A binder for this site on a DNA-binding NtrC family response regulator from Alphaproteobacteria faces a mixed surface. Nonpolar side chains from a helix, strands and loops lie beside charged residues and exposed backbone, and any polar group that is covered gives up its hydrogen bonds to water.

The target sequence is: MVDAPLHGCRVLVIEDEFLLADELADALRDAGAMVLGPVGTVQHAIDLIRAEARIDCAVVDVNLGGEMVFPAAELLQTRGIPFFFTTGYDASALPPSFRTVLRCEKPVDLRRLQQAISAMHSDRPEGGTVMRVPTPNR

The starting binder, a 117-residue nanobody, is: QLQLVESGGGLVQAGGSMRLSCAASGFANIFLMGWHRQAPGKQRELVAKIMATFTRYDDSVKGRFTISRDNTKNTVYLQMNSLKVEDTAVYYCAADAMTPIGVEEYWGQGTQVTVSS

Co-folded model of the target and the binder:
Amino acid sequence: MVDAPLHGCRVLVIEDEFLLADELADALRDAGAMVLGPVGTVQHAIDLIRAEARIDCAVVDVNLGGEMVFPAAELLQTRGIPFFFTTGYDASALPPSFRTVLRCEKPVDLRRLQQAISAMHSDRPEGGTVMRVPTPNR
Amino acid sequence: QLQLVESGGGLVQAGGSMRLSCAASGFANIFLMGWHRQAPGKQRELVAKIMATFTRYDDSVKGRFTISRDNTKNTVYLQMNSLKVEDTAVYYCAADAMTPIGVEEYWGQGTQVTVSS
Repeated sequence: MVDAPLHGCRVLVIEDEFLLADELADALRDAGAMVLGPVGTVQHAIDLIRAEARIDCAVVDVNLGGEMVFPAAELLQTRGIPFFFTTGYDASALPPSFRTVLRCEKPVDLRRLQQAISAMHSDRPEGGTVMRVPTPNR
Repeated sequence: QLQLVESGGGLVQAGGSMRLSCAASGFANIFLMGWHRQAPGKQRELVAKIMATFTRYDDSVKGRFTISRDNTKNTVYLQMNSLKVEDTAVYYCAADAMTPIGVEEYWGQGTQVTVSS
């Protein structure tokens, strides 16, 4: 049974919209993750990031009720914590340091989000198949 | 379609250096790239991976190997210094892309690295 692909993964959720935050947390927990937060303000996010010894990945809304998440995102970068944005913003609307961060368009596709987190968390090759380049056995 | 082309492998003496390259081509929303290796009789293991916000290394290569990425070319590099006989393996480039149907994982065909004493 492989219904817990995020088992052992500690995922921070930064999202201010209550219903979406609950949906994300529930979906992540169903996948086996331990959810940190959700937190809905930049200050609460910063406080949690500073307090938690281990954060494996973060799912980060860019706009928290009119407040931009970037101070919290900078702290995640400083700690080397992988994260991506849930946003409708174009890359050019983001600070230069964040323009290459993976963005998941809202409304959030929870299955694809889980897959991205699994890819970032896992140290094992998930497919192991040569898909696009033939392997010569010589 | 996405293609991953590795280059740079070969034979090197212990203590030496080698640089691997992997060029990704095609239209893909790649968010994670990395290197894995498989020694004879062993399971494939992560060596290093990189995305916009972090890098990760296997403990056995920390301080000796450096992963980097040229975002303008979708090319990832692995600089390998202070090579040991134990680093002998086939090195595989891997990439993860976000597509409309989900996250898809792509692999190169591998390049042999042989470290002689």

Residues are numbered sequentially along each chain, without an antibody numbering scheme. All structures and binding effects here are computed and would need testing by experiment. Each variant is built from, and compared with, the best design so far, called the incumbent.

Phe54Ile + Arg56Tyr alters the binder's CDR2 loop, where Phe54 rests on target Pro82 and Arg56 forms a salt bridge with target Asp123 and a hydrogen bond to the His121 backbone. The pair is expected to weaken binding greatly. No reliable complex emerges, and either the lost ring or the lost charge could be responsible.

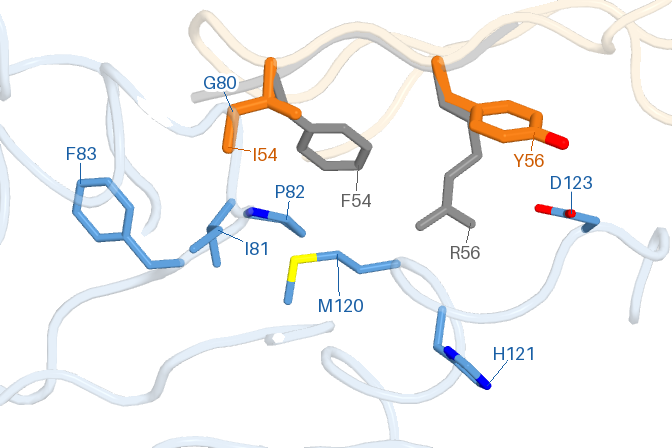
Phe54Ile + Arg56Tyr overlaid on the earlier pose near target Pro82, His121 and Asp123, with old side chains gray, new ones orange and target residues blue. Each close-up shows one of several predicted models, with close polar atoms joined by dashes; a bond that most other predictions lack is treated as absent in the text.

Lys49Leu + Arg56Leu replaces the same arginine along with Lys49, which hydrogen-bonds to the target backbone at Ala119, Met120 and Ser122. This likely disfavors complex formation strongly. The binding geometry is uncertain, but leucine side chains can supply none of those polar bonds.

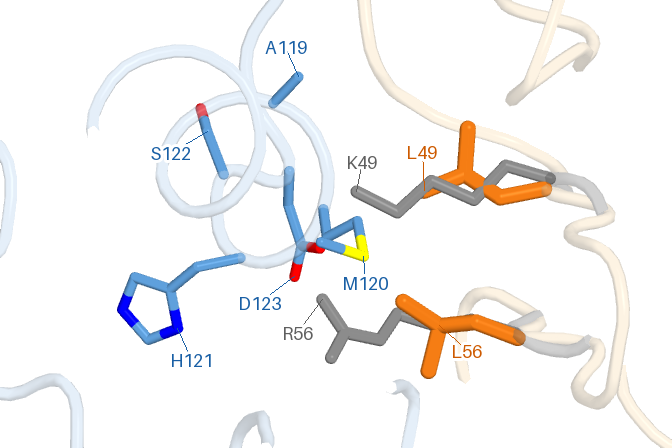
Lys49Leu + Arg56Leu overlaid on the earlier pose beside target Ala119 through Asp123.

Phe54Arg + Thr99Ile + Val103Leu changes the Pro82 contact and two CDR3 residues. Thr99 makes a backbone hydrogen bond to target Arg112, while Val103 makes one to target Gln115 and lies against Gln115 and Ala116. The variant is predicted to associate far less readily than the incumbent. Without a dependable structure, the three effects cannot be separated.

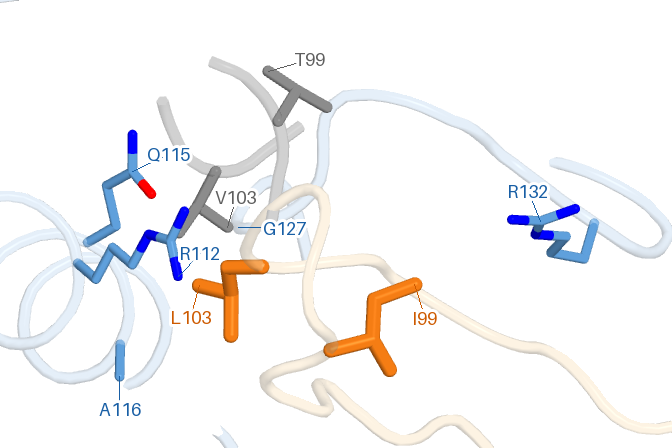
Thr99Ile + Val103Leu near target Arg112, Gln115 and Ala116.

Thr53Trp + Val103Thr enlarges a residue touching target Phe83 and puts a hydroxyl on the one against Gln115 and Ala116. It is modelled as a worse binder than the incumbent. Its placement is unresolved, and both crowding at 53 and added polarity at 103 are plausible causes.

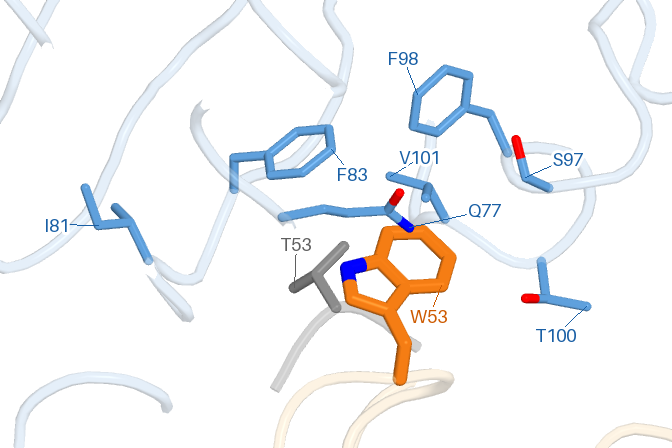
Thr53Trp overlaid on the earlier pose near target Gln77, Phe83 and Thr100.

Leu32Phe replaces a CDR1 leucine that sits against target Ala119. A large loss in affinity is predicted. The complex is no longer well defined, suggesting that a rigid ring fits poorly so close to the target helix.

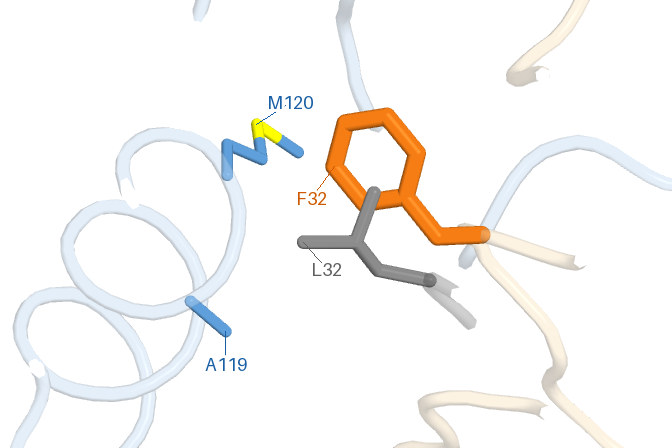
Leu32Phe beside target Ala119 and Met120.

Ile101Gln changes a CDR3 residue whose backbone hydrogen-bonds to target Arg111. It is expected to leave binding about as it is, and is not kept. The bond persists, and binder Thr53 gains contact with target Gln77. A contact made through the backbone probably depends little on this side chain.

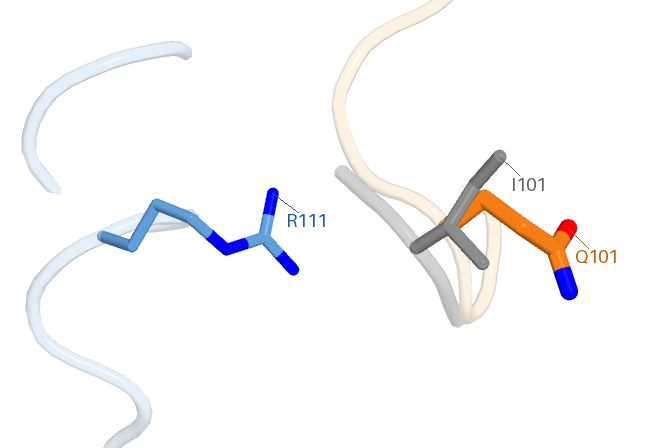
Ile101Gln beside target Arg111.

Phe31Ser + Arg56Asn + Thr99Arg involves all three CDRs. Phe31 covers target Leu102, Ala116 and Ala119, Arg56 holds His121 and Asp123, and Thr99 bonds to Arg112. The combination likely makes complex formation much less favorable. No trustworthy arrangement results, and lost nonpolar surface, a lost salt bridge or repulsion near target Arg112 could each contribute.

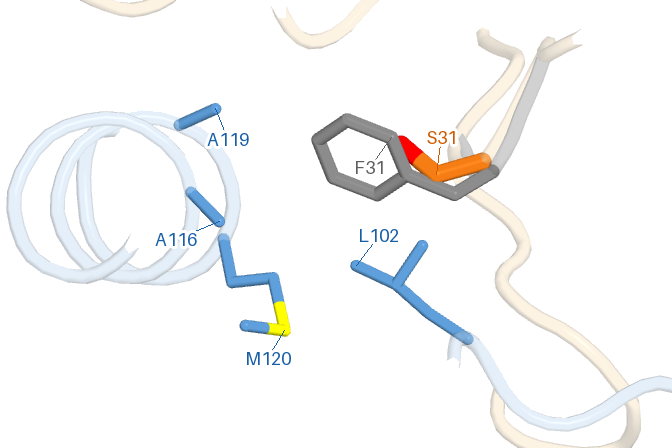
Phe31Ser overlaid on the earlier pose near target Leu102, Ala116 and Ala119.

Phe54Asn exchanges only the ring on target Pro82 for a small amide. The variant is predicted to associate far less readily. It finds no settled position, which suggests that the ring matters in itself. Aromatic faces commonly stack well against proline.

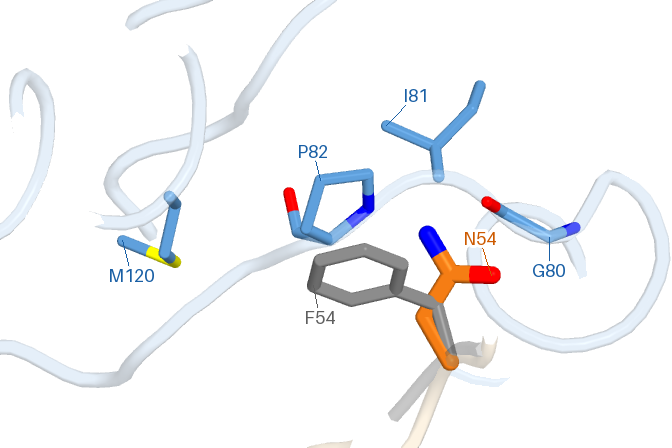
Phe54Asn overlaid on the earlier pose near target Gly80, Pro82 and Met120.

Thr99Gly + Gly102Glu + Tyr106Trp lies within CDR3. Thr99 bonds to target Arg112, Gly102 only grazes Arg111, Arg112 and Gln115, and Tyr106 leans on Arg132. The variant is modelled as a better binder and becomes the incumbent. Gly99 keeps the backbone bond, Glu102 forms salt bridges with target Arg111 and Arg132, and Trp106 spans target Arg132, Val133 and Pro134. Binder Trp107 also gains a hydrogen bond between its backbone and that of Arg132. Charge pairing and broader packing may both help, though no replacement is isolated.

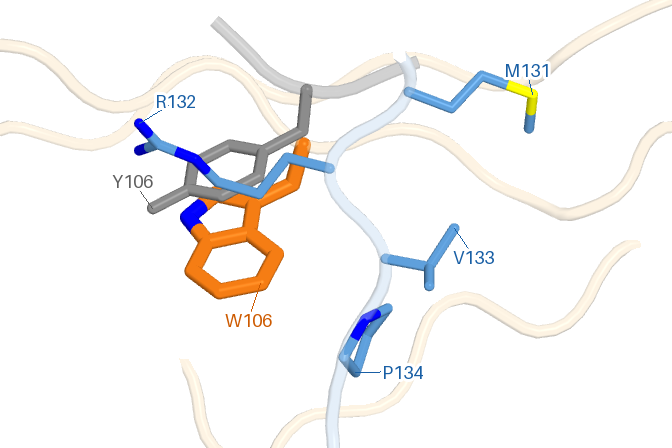
Tyr106Trp beside target Met131 through Pro134.

Met98Val shortens a CDR3 side chain lying against target Leu102 and Arg112. Predicted affinity falls sharply. No clear binding mode remains, perhaps because short, branched valine cannot reach the surfaces that flexible methionine covers.

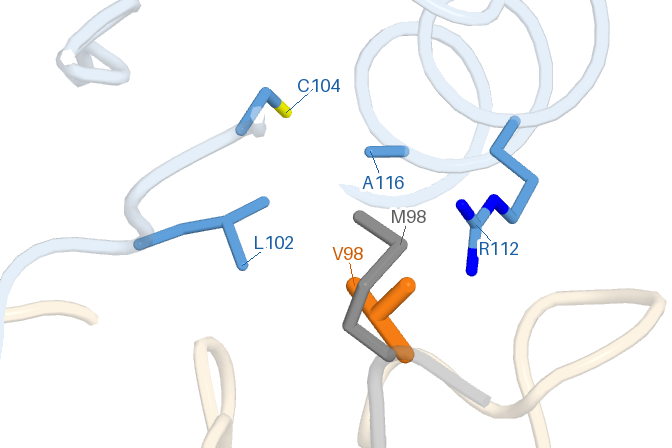
Met98Val near target Leu102, Cys104 and Arg112.

Phe54Trp enlarges the ring on target Pro82. It is expected to improve binding and is carried forward. Trp54 touches both Pro82 and Met120 of the target, although binder Phe31 loses contact with Ala119 and Met120. The broader aromatic face probably covers this nonpolar patch better.

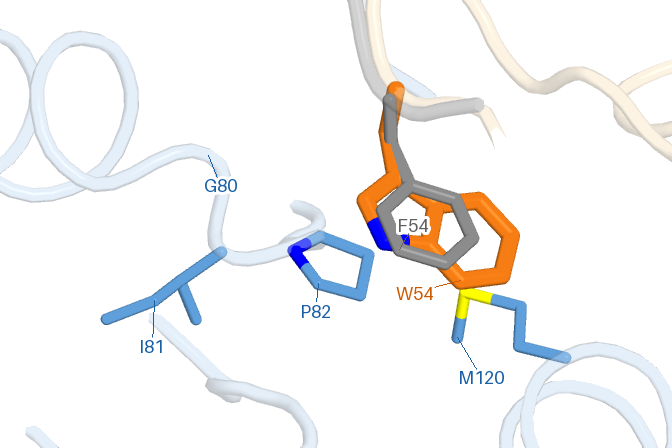
Phe54Trp near target Pro82 and Met120.

Phe31Ile replaces the ring now resting on target Leu102 and Ala116. This likely disfavors complex formation by a wide margin. The binder cannot be placed reliably. Since isoleucine is also nonpolar, the position seems to need the size or flat shape of phenylalanine.

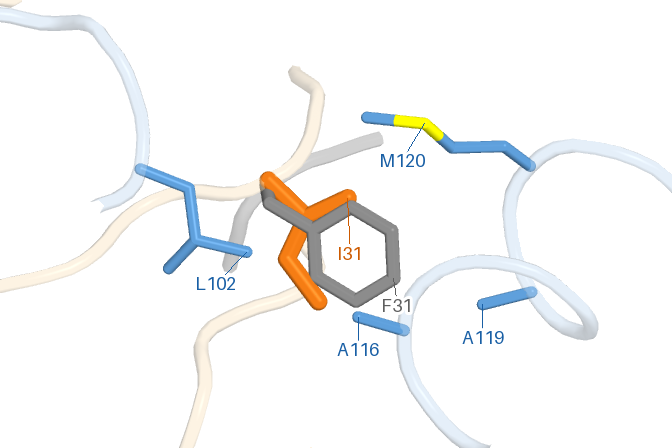
Phe31Ile near target Leu102 and Ala116.

Asp96His + Trp106Tyr replaces a CDR3 aspartate that just brushes target Ala119, and restores tyrosine where tryptophan covers target Arg132 through Pro134. The variant is predicted to associate more readily and becomes the incumbent. His96 settles against Ala119, Tyr106 only skims Pro134, and binder Glu105 now touches target Glu126 and hydrogen-bonds to its backbone. Target Arg132 loses its salt bridge with binder Glu102 and its contact with Glu104, and binder Leu4 leaves Pro134. Removing a charge beside a nonpolar alanine may outweigh these losses, but the credit belongs to the pair.

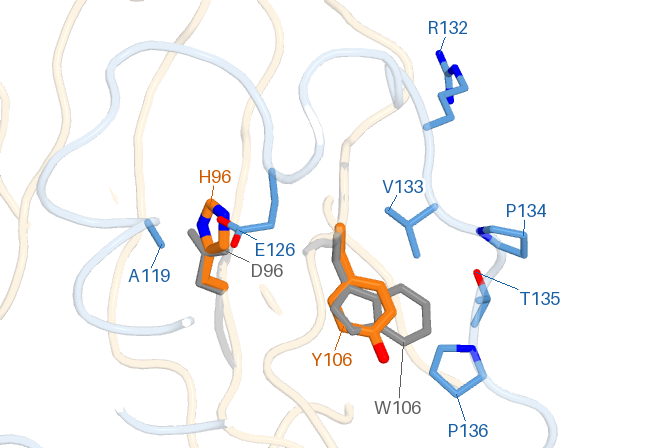
Asp96His + Trp106Tyr near target Ala119, Glu126, Arg132 and Pro134.

Met51Val shortens a CDR2 residue nestled among target Pro82, Phe84 and Met120. It is modelled as a worse binder. Val51 scarcely reaches Met120, and the binder shifts, bringing Leu32 onto target Met120 and Glu102 into a hydrogen bond with target Thr129. These contacts apparently do not repay the lost methionine packing.

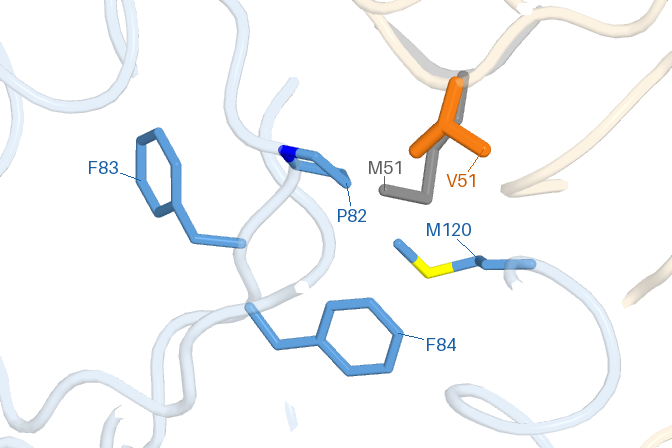
Met51Val near target Pro82, Phe84 and Met120.

Lys49Leu, this time alone, removes the amine bonded to the target backbone at Ala119, Met120 and Ser122. A loss in affinity is predicted. In a shifted complex, Leu49 and Leu32 touch target Met120 and Arg56 bonds to its backbone, while Glu105 releases target Glu126. Lysine probably suits the exposed carbonyls at the end of the helix, which leucine cannot satisfy.

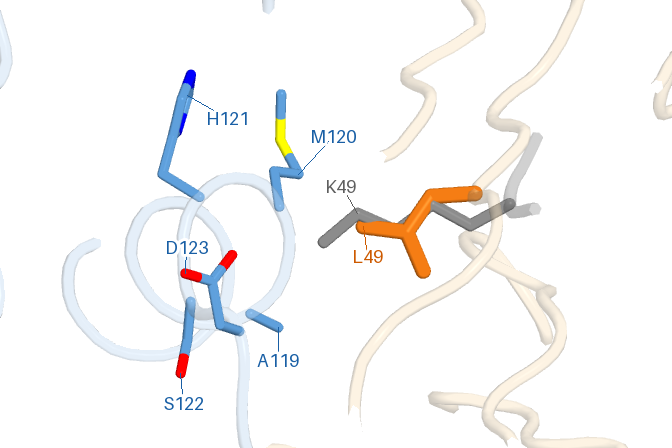
Lys49Leu beside target Ala119, Met120 and Ser122.

Lys49Tyr + Tyr106Val replaces that lysine and the tyrosine at the edge of target Pro134. It is expected to weaken binding greatly. The binder moves, Tyr49 hardly meets target Met120, and Val106 has no stable partner. Leu32 gains Met120, but Glu105 and Trp107 lose target Glu126 and Pro125, respectively. The missing lysine bonds are again a plausible cause, though valine may add to the cost.

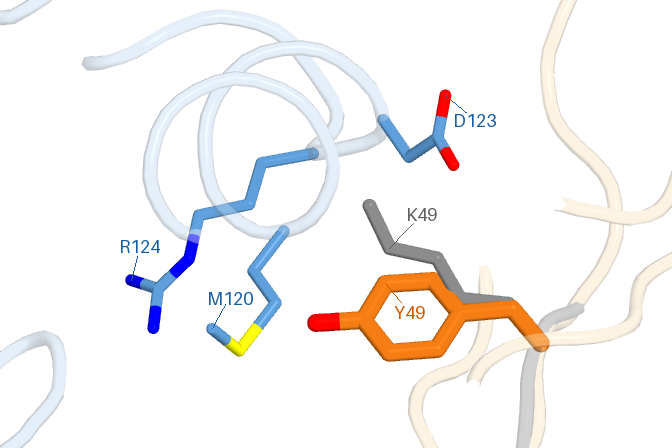
Lys49Tyr near target Met120, Asp123 and Arg124, with the old binder overlaid on the new pose.

Trp54Asn + Tyr106Phe changes the ring on target Pro82 and the tyrosine lightly touching Pro134. This likely disfavors complex formation. Asn54 contacts target Gly80 and Pro82, Phe106 meets Met131 and Val133, Phe31 regains Ala119 and Met120, and Leu32 reaches Met120. These added contacts do not explain the decline, but it agrees with the earlier result for asparagine at 54.

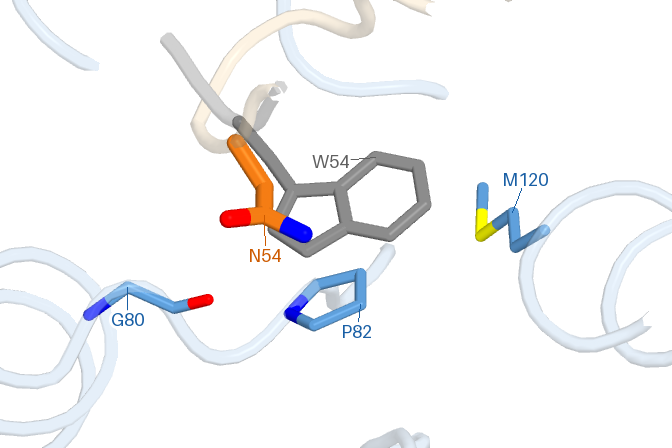
Trp54Asn near target Gly80, Pro82 and Met120.

Gly26Trp puts a large ring at a CDR1 position with no lasting target contact. The variant is predicted to associate about as readily as the incumbent, which stays. Trp26 also finds no steady partner, so the position probably lies outside the interface.

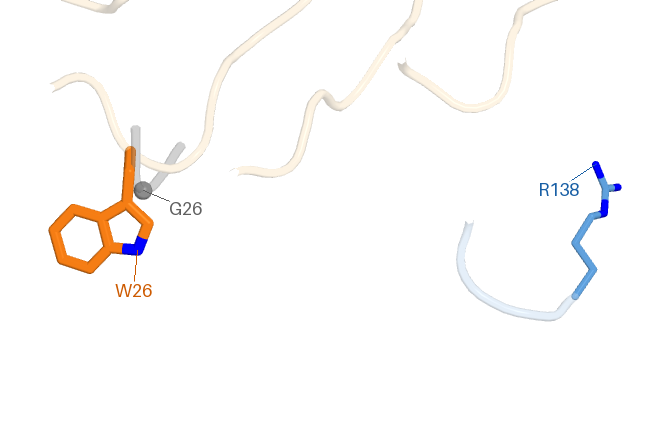
Gly26Trp with target Arg138.

The best design overall carries Phe54Trp + Asp96His + Thr99Gly + Gly102Glu. Its interface is modelled with confidence, and it is predicted to bind far better than the starting nanobody.

Its sequence is: QLQLVESGGGLVQAGGSMRLSCAASGFANIFLMGWHRQAPGKQRELVAKIMATWTRYDDSVKGRFTISRDNTKNTVYLQMNSLKVEDTAVYYCAAHAMGPIEVEEYWGQGTQVTVSS

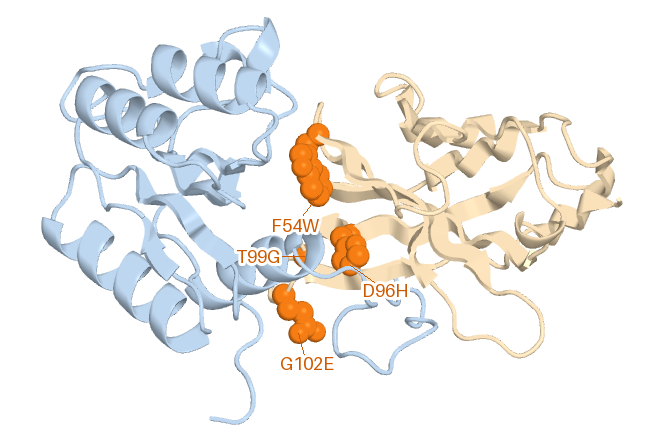
The whole final complex, with the target pale blue, the binder pale orange and side chains that differ from the start as orange spheres.

For this target, the predictions favor a closely fitted nonpolar center with polar partners around it. The binder's center calls for a large aromatic at 54 over target Pro82, phenylalanine at 31 over Leu102 and Ala116, leucine at 32 against Ala119, and long, flexible methionines at 51 and 98. Lys49 supplies hydrogen bonds to the end of the target helix. Arg56 opposite target Asp123, Glu102 opposite Arg111, and His96 and Val103 against the helix also belong to the favored design, although they are tested only in combinations.

The predictions argue against shortening the methionines, removing the rings at 31 and 54, placing a ring at 32 or giving up the amine at 49. Positions 26 and 101 each tolerate the one replacement tried, without predicted benefit.